The target is the putative damage-inducible protein DinB from Thermoactinomycetaceae.

Target sequence: MTKEEYLNDWKRSRAYTRNVMEAMPEDRADFRPADGMMSFREQLLHILYAEEWFLRGILENDWEQRSEFTAENHPDLPSVKAAYPSASERHWKWIEGMEDLEELVKTPLSDQPIPKKTLLRKLVGHEIHHRGQLIVYLRMCGAEPPAYQV

Starting minibinder: NRRRRLIELLERFLDFLESGDDDEEEGLEAFFAMSKFLDNDGGEEFLYEFFDDDEVIEFYEHYEFLANYPSLPPEFKRQVESFLRRMLRRLRR

Structure prediction before any mutation:
């Protein structure tokens, strides 16, 4: 997969996530299916938090950083919706600016250094995973999920 | 142990699909059980340990199909069933 192919897939995936986000009634944003599971709002923030963590880890070799994408900083669905465009544009630019995707990176995710492209692939899977849960949250709340993106 | 749990969860999805996928409550419960395993019980880590990255992405795409389609069209149902059986064969070796 080339960087261009990856960025196209990433854009499509993010657009689908934002459509899922828009389908939740604002008064249901704190729904969670069970104690110990993230709420809808927390899941959306986690997608951004994990993405920033991966990307800054790759680019800055700093796996100890904390990001702004917390429930305290984004206390309602409108604040999460407001965060998504700028965060997504920033992350897209970071990926676009990456060089040498075959370069090995030390990471707490593996005992051995692994290629940047491997970490970027794990990040795609991470969003798809959590978006699948968000779709189920919509159905449990009686909301209509957006059309599946083929 | 995580291997056994994943086998059980995949079998639950197959049972749901083979029963005609019309028990929406069971479909949601099967999905929820898998979600809990992946997020809280080391399931995601195990997927990446056992399968390569492309296989894990394929898993999440089919998982997302199940999230969207509690009553899958016949062609999607066969595709997901085939995929789940393929995963089970790998896990049972």
């Amino acid at each position: 997969m080339t960087k261009e192919e990856y960025l196209n897939d990433w854009k499509r995936s993010r657009a689908y996530t934002r459509n899922v986000m828009e389908a939740m009634p604002e008064d249901r944003a704190d729904f969670r299916p069970a104690d110990g599971m993230m709420s809808f709002r927390e899941q959306l923030l986690h997608i951004l938090y994990a993405e920033e963590w991966f990307l800054r880890g790759i680019l800055e070799n700093d796996w100890e950083q904390r990001s702004e994408f917390t429930a305290e900083n984004h206390p309602d669905l409108p604040s999460v919706k407001a965060a998504y465009p700028s965060a997504s544009e920033r992350h897209w630019k970071w990926i676009e600016g990456m060089e040498d995707l075959e370069e090995l990176v030390k990471t707490p995710l593996s005992d051995q250094p692994i290629p940047k492209k491997t970490l970027l692939r794990k990040l795609v899977g991470h969003e798809i995973h959590h978006r699948g849960q968000l779709i189920v949250y919509l159905r449990m709340c009686g909301a209509e999920p957006p059309a599946y993106q083929v | 142990n995580r291997r056994r749990r994943l086998i059980e969860l995949l079998e639950r999805f197959l049972d749901f699909l083979e029963s005609g996928d019309d028990d929406e409550e069971e479909g949601l419960e099967a999905f929820f059980a898998m979600s809990k395993f992946l997020d809280n019980d080391g399931g995601e880590e195990f997927l990446y340990e056992f399968f390569d990255d492309d296989e894990v992405i394929e898993f999440y795409e089919h998982y997302e199909f199940l999230a969207n389609y509690p009553s899958l069209p016949p062609e999607f149902k066969r595709q997901v069933e085939s995929f789940l059986r393929r995963m089970l064969r790998r896990l049972r070796r």

All structures and binding changes described here were predicted by computer, not measured in the lab.

## Step 1: Asp39 and Tyr60

Together, p.Asp39Asn and p.Tyr60Glu greatly reduced predicted affinity and were discarded. In the binder's second helix, Asn39 kept hydrogen bonds to the target's His129 and Gln133 but stopped packing against His129. In the fourth helix, Tyr60 had covered the target's Gly125, Ile128 and His129. Glutamate hydrogen-bonded to His129 but left Gly125, a glycine surface that may suit a flat ring.

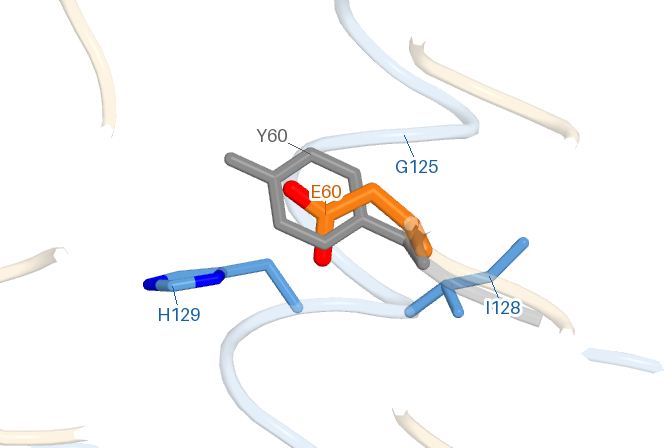
The p.Tyr60Glu change, with the old side chain in gray, the new one in orange and the target's Gly125, Ile128 and His129 in blue. Throughout, dashed lines are the polar contacts of just the one model drawn; the text follows the consensus of the predictions, so the two can differ.

## Step 2: Tyr48

Carrying p.Tyr48Trp, the binder was predicted to be stronger, and it became the working design. Tyr48, in the third helix, had rested on the target's Lys122. Tryptophan reached Arg121 as well, and its broader ring probably offered more surface to these long, positively charged side chains.

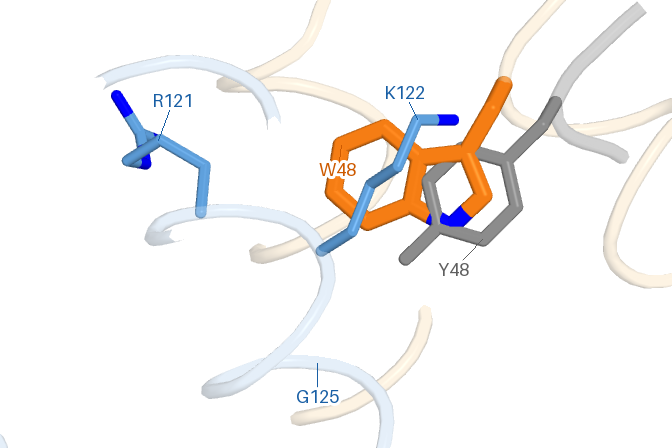
The p.Tyr48Trp change beside the target's Arg121, Lys122 and Gly125.

## Step 3: Ser35 and Tyr60

With p.Ser35His and p.Tyr60Leu, the modelled grip loosened sharply, and neither was kept. His35, in the second helix, added a hydrogen bond to the target's Gln133 and packing on Met37, while Leu60 retained the tyrosine's partners. However, the binder's Asp39 and Tyr63 stopped packing against target His129, and Trp48 left target Arg121, suggesting a disturbed fit.

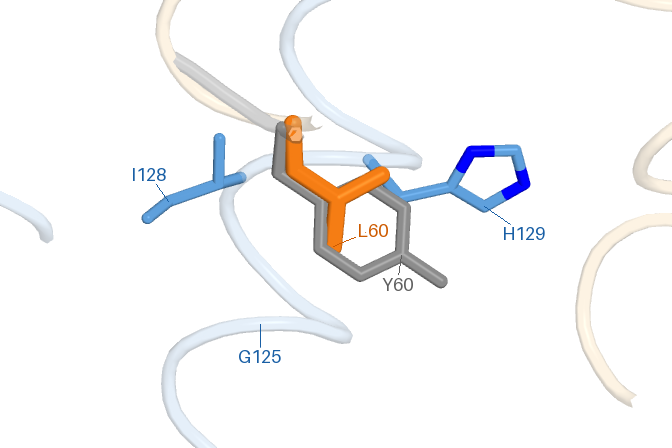
The p.Tyr60Leu change beside the target's Gly125, Ile128 and His129.

## Step 4: Asn68

For p.Asn68Val, the computed verdict was inconsequential, so asparagine stayed. At the end of the fourth helix, it hydrogen-bonded to the target's Tyr16 and packed against Ile135 and Tyr148. Valine kept only Ile135, so the hydrogen bond seemed dispensable.

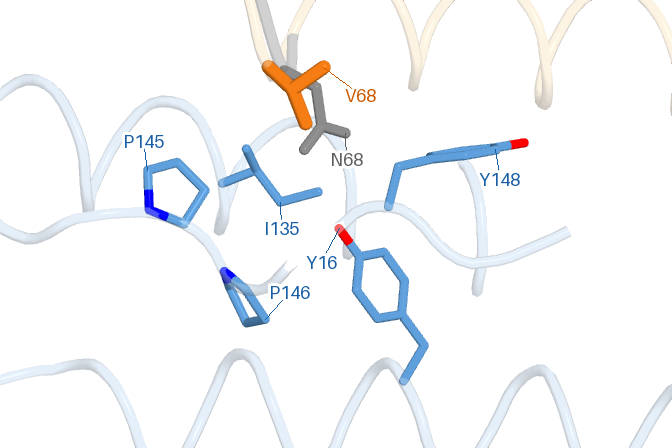
The p.Asn68Val change near the target's Tyr16, Ile135 and Tyr148.

## Step 5: Glu24 and Glu44

In this binder, p.Glu24Tyr and p.Glu44Lys reduced predicted binding and were dropped. Tyr24, in the second helix, traded a salt bridge to the target's Arg139 for glancing contact. Lys44, in the third, only brushed the target's His126, His129 and His130. The lost charge pair was a plausible cause, though neither change was tested alone.

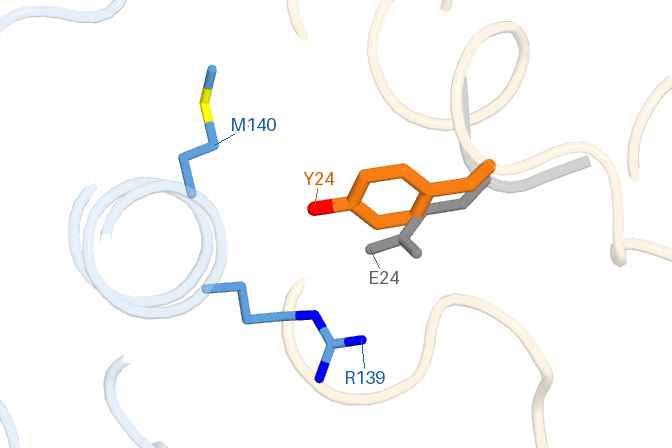
The p.Glu24Tyr change beside the target's Arg139 and Met140.

## Step 6: Glu64

The p.Glu64Asp substitution greatly reduced predicted affinity and was rejected. From the fourth helix, Glu64 formed a salt bridge with the target's Arg131 and packed against Tyr16, Ile128, Ile135 and Tyr148. Aspartate, one carbon shorter, kept the bridge but lost that packing, and the binder's Glu24 lost its bridge to target Arg139. Charge alone was apparently not enough.

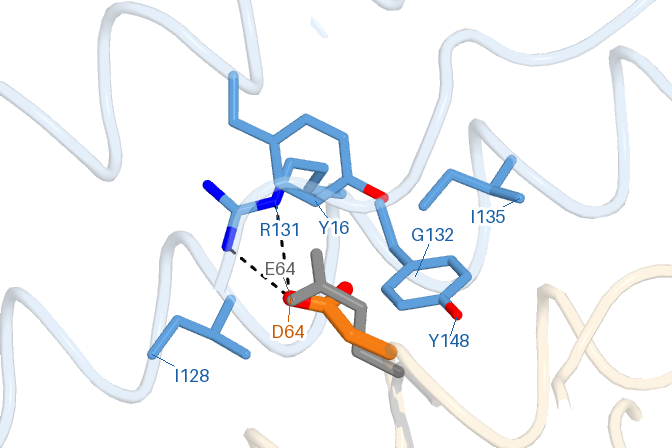
The p.Glu64Asp change among the target's Tyr16, Ile128, Arg131, Ile135 and Tyr148.

## Step 7: Asp39 and Tyr69

Carrying p.Asp39Leu and p.Tyr69Arg, the binder was expected to be stronger, and both joined Trp48 in the working design. Leu39 exchanged hydrogen bonds with the target's His129 and Gln133 for packing on Gln43 and Gln133. In the loop after the fourth helix, Tyr69 had only grazed the target's Arg139. Arginine packed against it despite their like charges, as the flat ends of arginines can.

The second helix also resettled: binder Leu28, Phe32 and Ser35 gained contacts with target Arg139, Ala34 and Gln133, respectively, while Phe31 and Phe32 lost others. Neither change could be credited alone.

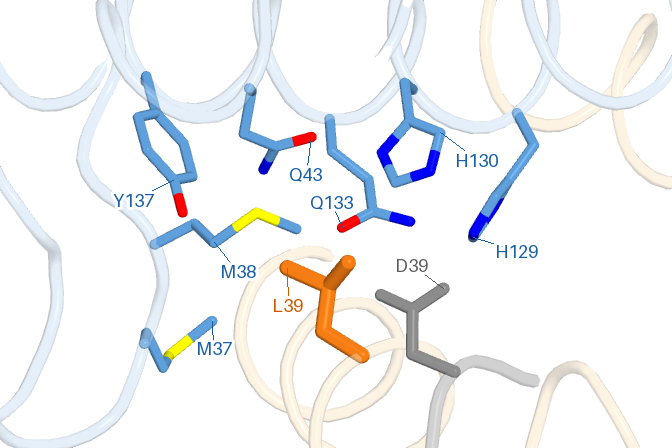
The p.Asp39Leu change near the target's Gln43, His129 and Gln133.

## Step 8: Asp41 and Tyr60

With p.Asp41Phe and p.Tyr60Met, the predicted grip loosened markedly, and the working design stood. Position 41, in the second helix, made no lasting target contact with either side chain. Met60 still touched the target's Gly125, Ile128 and His129, so the contacts did not explain the loss. A flexible chain may have replaced the rigid ring poorly.

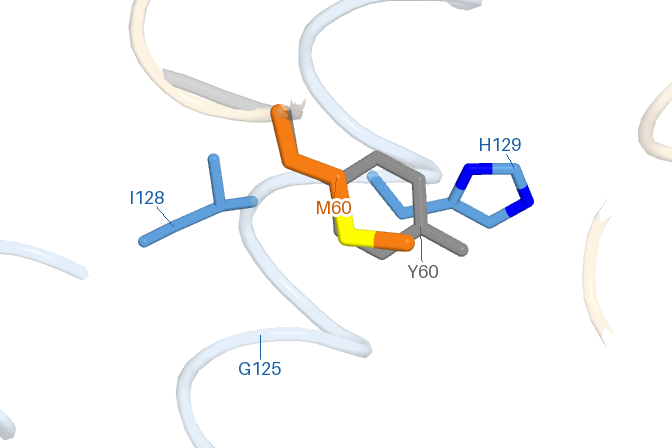
The p.Tyr60Met change against the target's Gly125, Ile128 and His129.

## Step 9: Val56

For p.Val56Tyr, the computed verdict was strongly detrimental, and valine stayed. This fourth-helix position had made no stable target contact, whereas tyrosine reached the target's Lys122 and Gly125. The binder's Trp48 found new partners, but Ser35, Glu61 and Tyr63 each lost one. The added bulk may have pushed the binder out of its preferred fit.

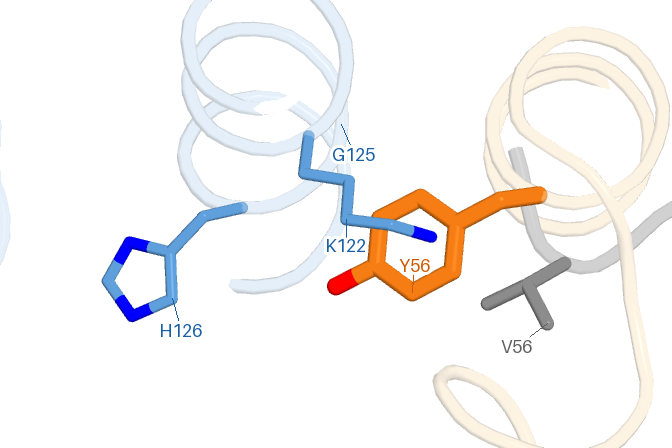
The p.Val56Tyr change near the target's Lys122, Gly125 and His126.

## Step 10: Leu39 and Arg69

In this binder, p.Leu39Gln and p.Arg69Trp reduced modelled binding and were set aside. Gln39 replaced packing on the target's Gln43 and Gln133 with a hydrogen bond to Gln133, while Trp69 still lay against target Arg139. The second-helix rearrangement of step 7 was reversed, which may have mattered more than either local contact.

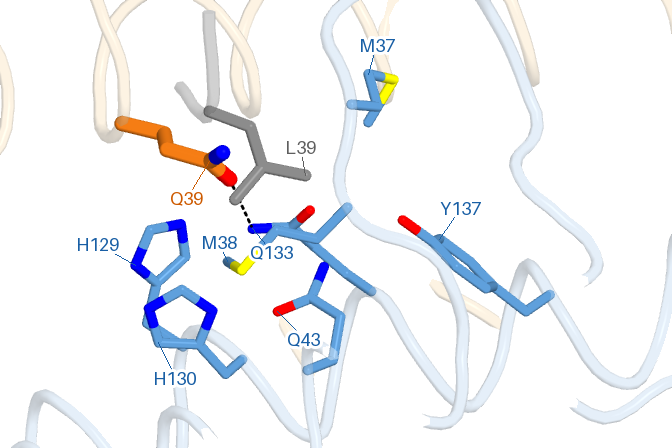
The p.Leu39Gln change near the target's Gln43, His129 and Gln133.

## Step 11: Glu61

The p.Glu61Gln substitution was predicted to be neutral for affinity and was not adopted. Both side chains packed from the fourth helix against the target's Ile128. They have nearly the same shape, so the negative charge probably contributed little.

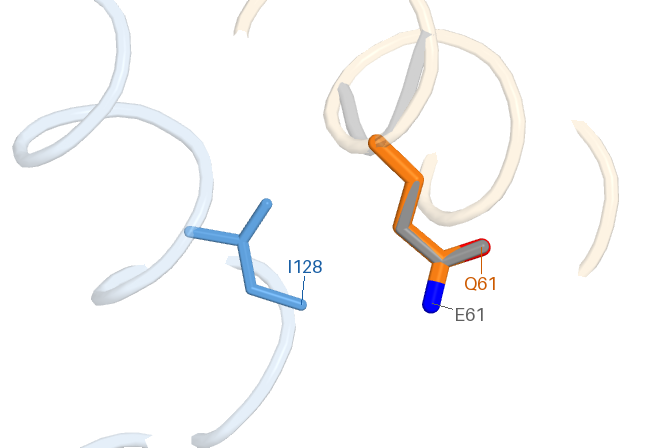
The p.Glu61Gln change beside the target's Ile128.

## Step 12: Tyr60 and Glu64

Carrying p.Tyr60Leu and p.Glu64Ser, the binder was predicted to be far weaker, and both were discarded. Leu60 kept the target's Gly125 and Ile128 but lost His129. Ser64, short and uncharged, gave up the salt bridge to target Arg131 and the packing on Tyr16 and Tyr148. Either loss could have been costly.

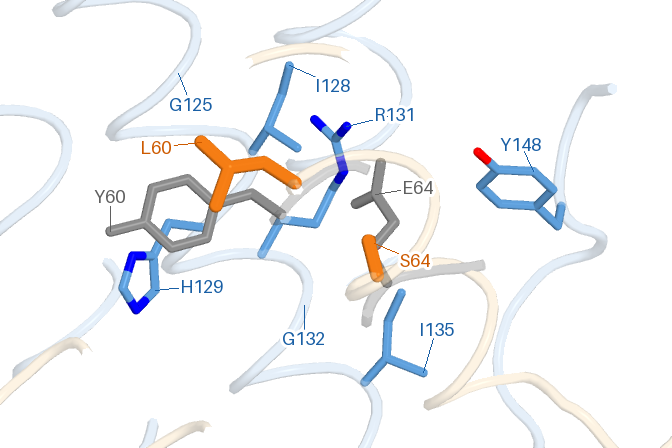
The p.Tyr60Leu and p.Glu64Ser changes near the target's Ile128, His129, Arg131 and Tyr148.

## Step 13: Leu28

With p.Leu28Ile, the modelled grip loosened considerably, so leucine remained. Isoleucine packed on the target's Met140 instead of Arg139, and the binder's Lys36, Asn40 and Glu44 lost contacts with target Met37, Gly36 and His129, respectively. Branching closer to the backbone may have shifted the second helix, with effects well beyond the changed residue.

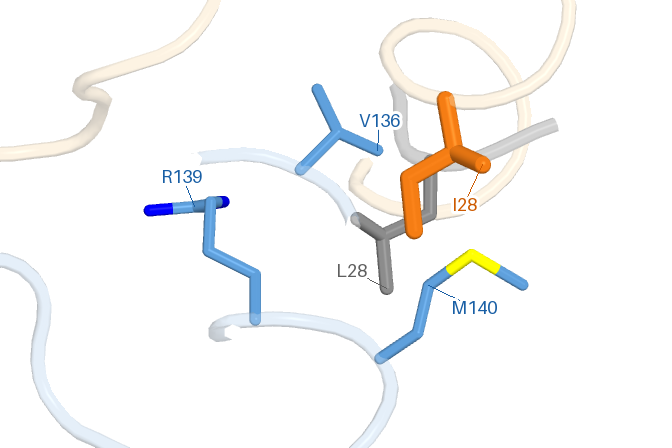
The p.Leu28Ile change beside the target's Val136, Arg139 and Met140.

## Step 14: Trp48 and Asn68

For p.Trp48Tyr with p.Asn68Ala, the computed verdict was inconsequential, and the working design was unchanged. Trp48 by now packed only on the target's Lys122, which tyrosine merely skimmed. Ala68 lost hydrogen bonds to target Tyr16 and the Pro146 backbone but packed on Ile135 and Tyr148. New contacts, including a salt bridge from binder Arg69 to target Glu144, may have compensated, or tryptophan's earlier advantage may have faded.

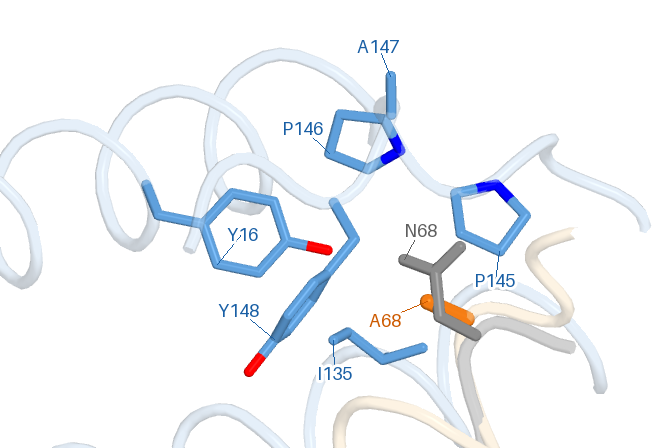
The p.Asn68Ala change near the target's Tyr16, Ile135, Pro146 and Tyr148.

## Step 15: Tyr63 and Asn68

In this binder, p.Tyr63Lys and p.Asn68Ser did not appreciably alter predicted binding, and neither was retained. Tyr63 had packed from the fourth helix on the target's Gly132, Gln133 and Val136, whereas lysine made only faint contacts. Ser68 kept target Tyr148 but lost both hydrogen bonds. Both positions appeared tolerant despite their many original contacts.

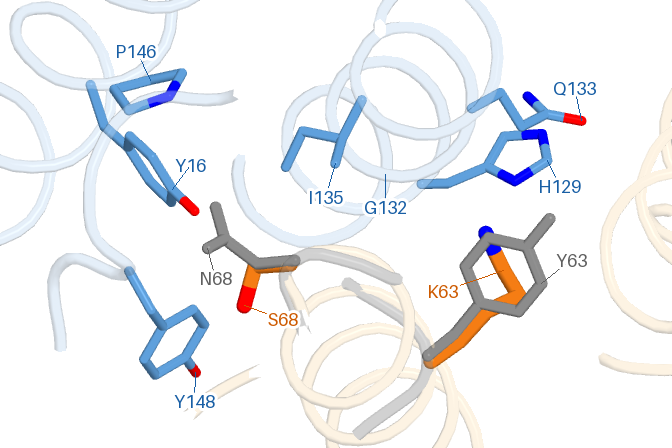
The p.Tyr63Lys and p.Asn68Ser changes near the target's Tyr16, Gly132, Gln133 and Tyr148.

## Step 16: Ile57

The p.Ile57Lys substitution sharply reduced predicted affinity and was rejected. Ile57, in the fourth helix, had packed against the target's Arg121. With lysine, the binder could not be placed reliably, leaving no contacts to interpret. Putting a positive charge where a hydrophobic residue had met arginine was a plausible cause.

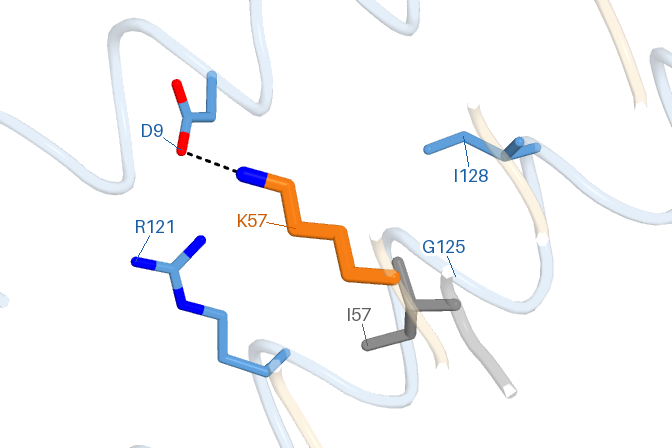
The p.Ile57Lys change near the target's Arg121, Gly125 and Ile128.

## Step 17: Arg69

Carrying p.Arg69Trp, the binder was expected to be much weaker, so arginine stayed. Tryptophan hardly reached the target's Arg139, and binder Leu28, Phe32 and Ser35 lost their step 7 gains, as in step 10. This suggested that Arg69 supported that arrangement, and that Gln39 had, if anything, softened the earlier loss.

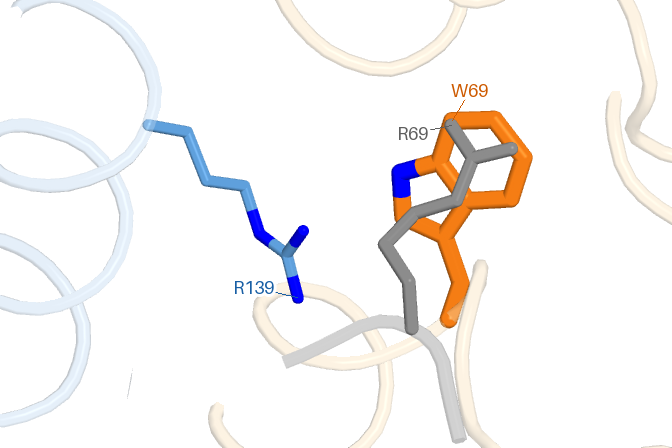
The p.Arg69Trp change beside the target's Arg139.

## Step 18: Glu64

With p.Glu64Tyr, the predicted grip loosened greatly, and glutamate was kept. The model found no dependable binding arrangement. Tyrosine could not supply the charge that paired with the target's Arg131, and its ring may have been too bulky beside Tyr16 and Tyr148.

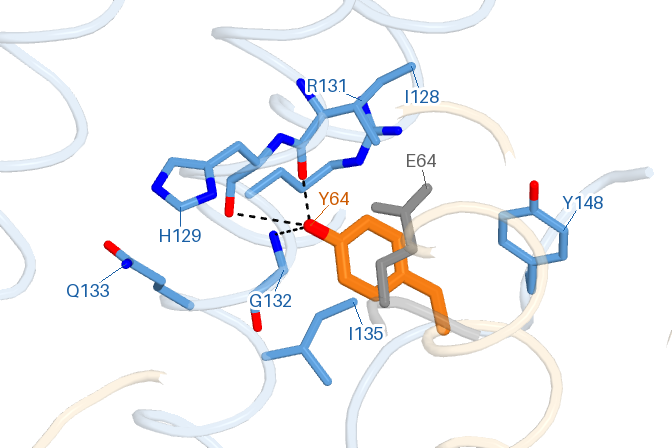
The p.Glu64Tyr change among the target's Ile128, Arg131, Ile135 and Tyr148.

## What the predictions favored

The best design was the one from step 7, carrying p.Asp39Leu, p.Tyr48Trp and p.Tyr69Arg. It had a confidently modelled interface and was predicted to bind far better than the starting design.

Final minibinder: NRRRRLIELLERFLDFLESGDDDEEEGLEAFFAMSKFLLNDGGEEFLWEFFDDDEVIEFYEHYEFLANRPSLPPEFKRQVESFLRRMLRRLRR

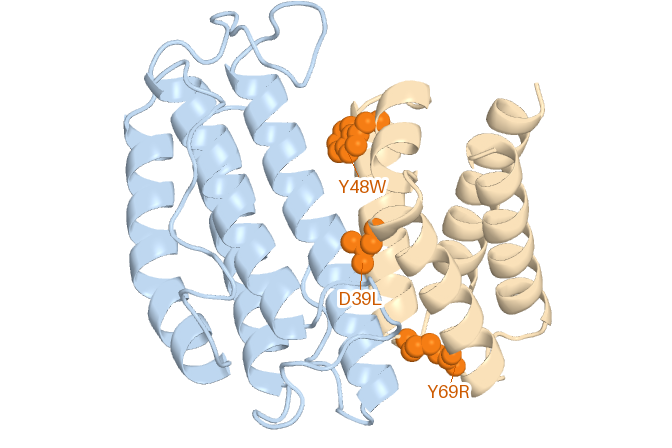
The final complex, with the target in pale blue, the binder in pale orange and side chains that differ from the start as orange spheres.

In the binder's fourth helix, the predictions favored glutamate at 64, with both the charge for target Arg131 and the length to pack nearby, and hydrophobic isoleucine at 57 against target Arg121. They also favored tyrosine at 60 over the target's Gly125, Ile128 and His129, although it was only ever replaced alongside another change.

Around the target's Arg139, they preferred leucine at binder position 28, arginine at 69 and, less certainly, glutamate at 24. Tryptophan at 48 helped when introduced but later seemed replaceable, and the contribution of leucine at 39 was never isolated. Positions 61, 63 and 68 tolerated the alternatives tried.

The predictions argued against shortening or enlarging the binder's Glu64, and against a positive charge at 57, a bulky ring at 56, tryptophan at 69 and even isoleucine at 28. Extra contacts at one position counted for little when the fit elsewhere suffered.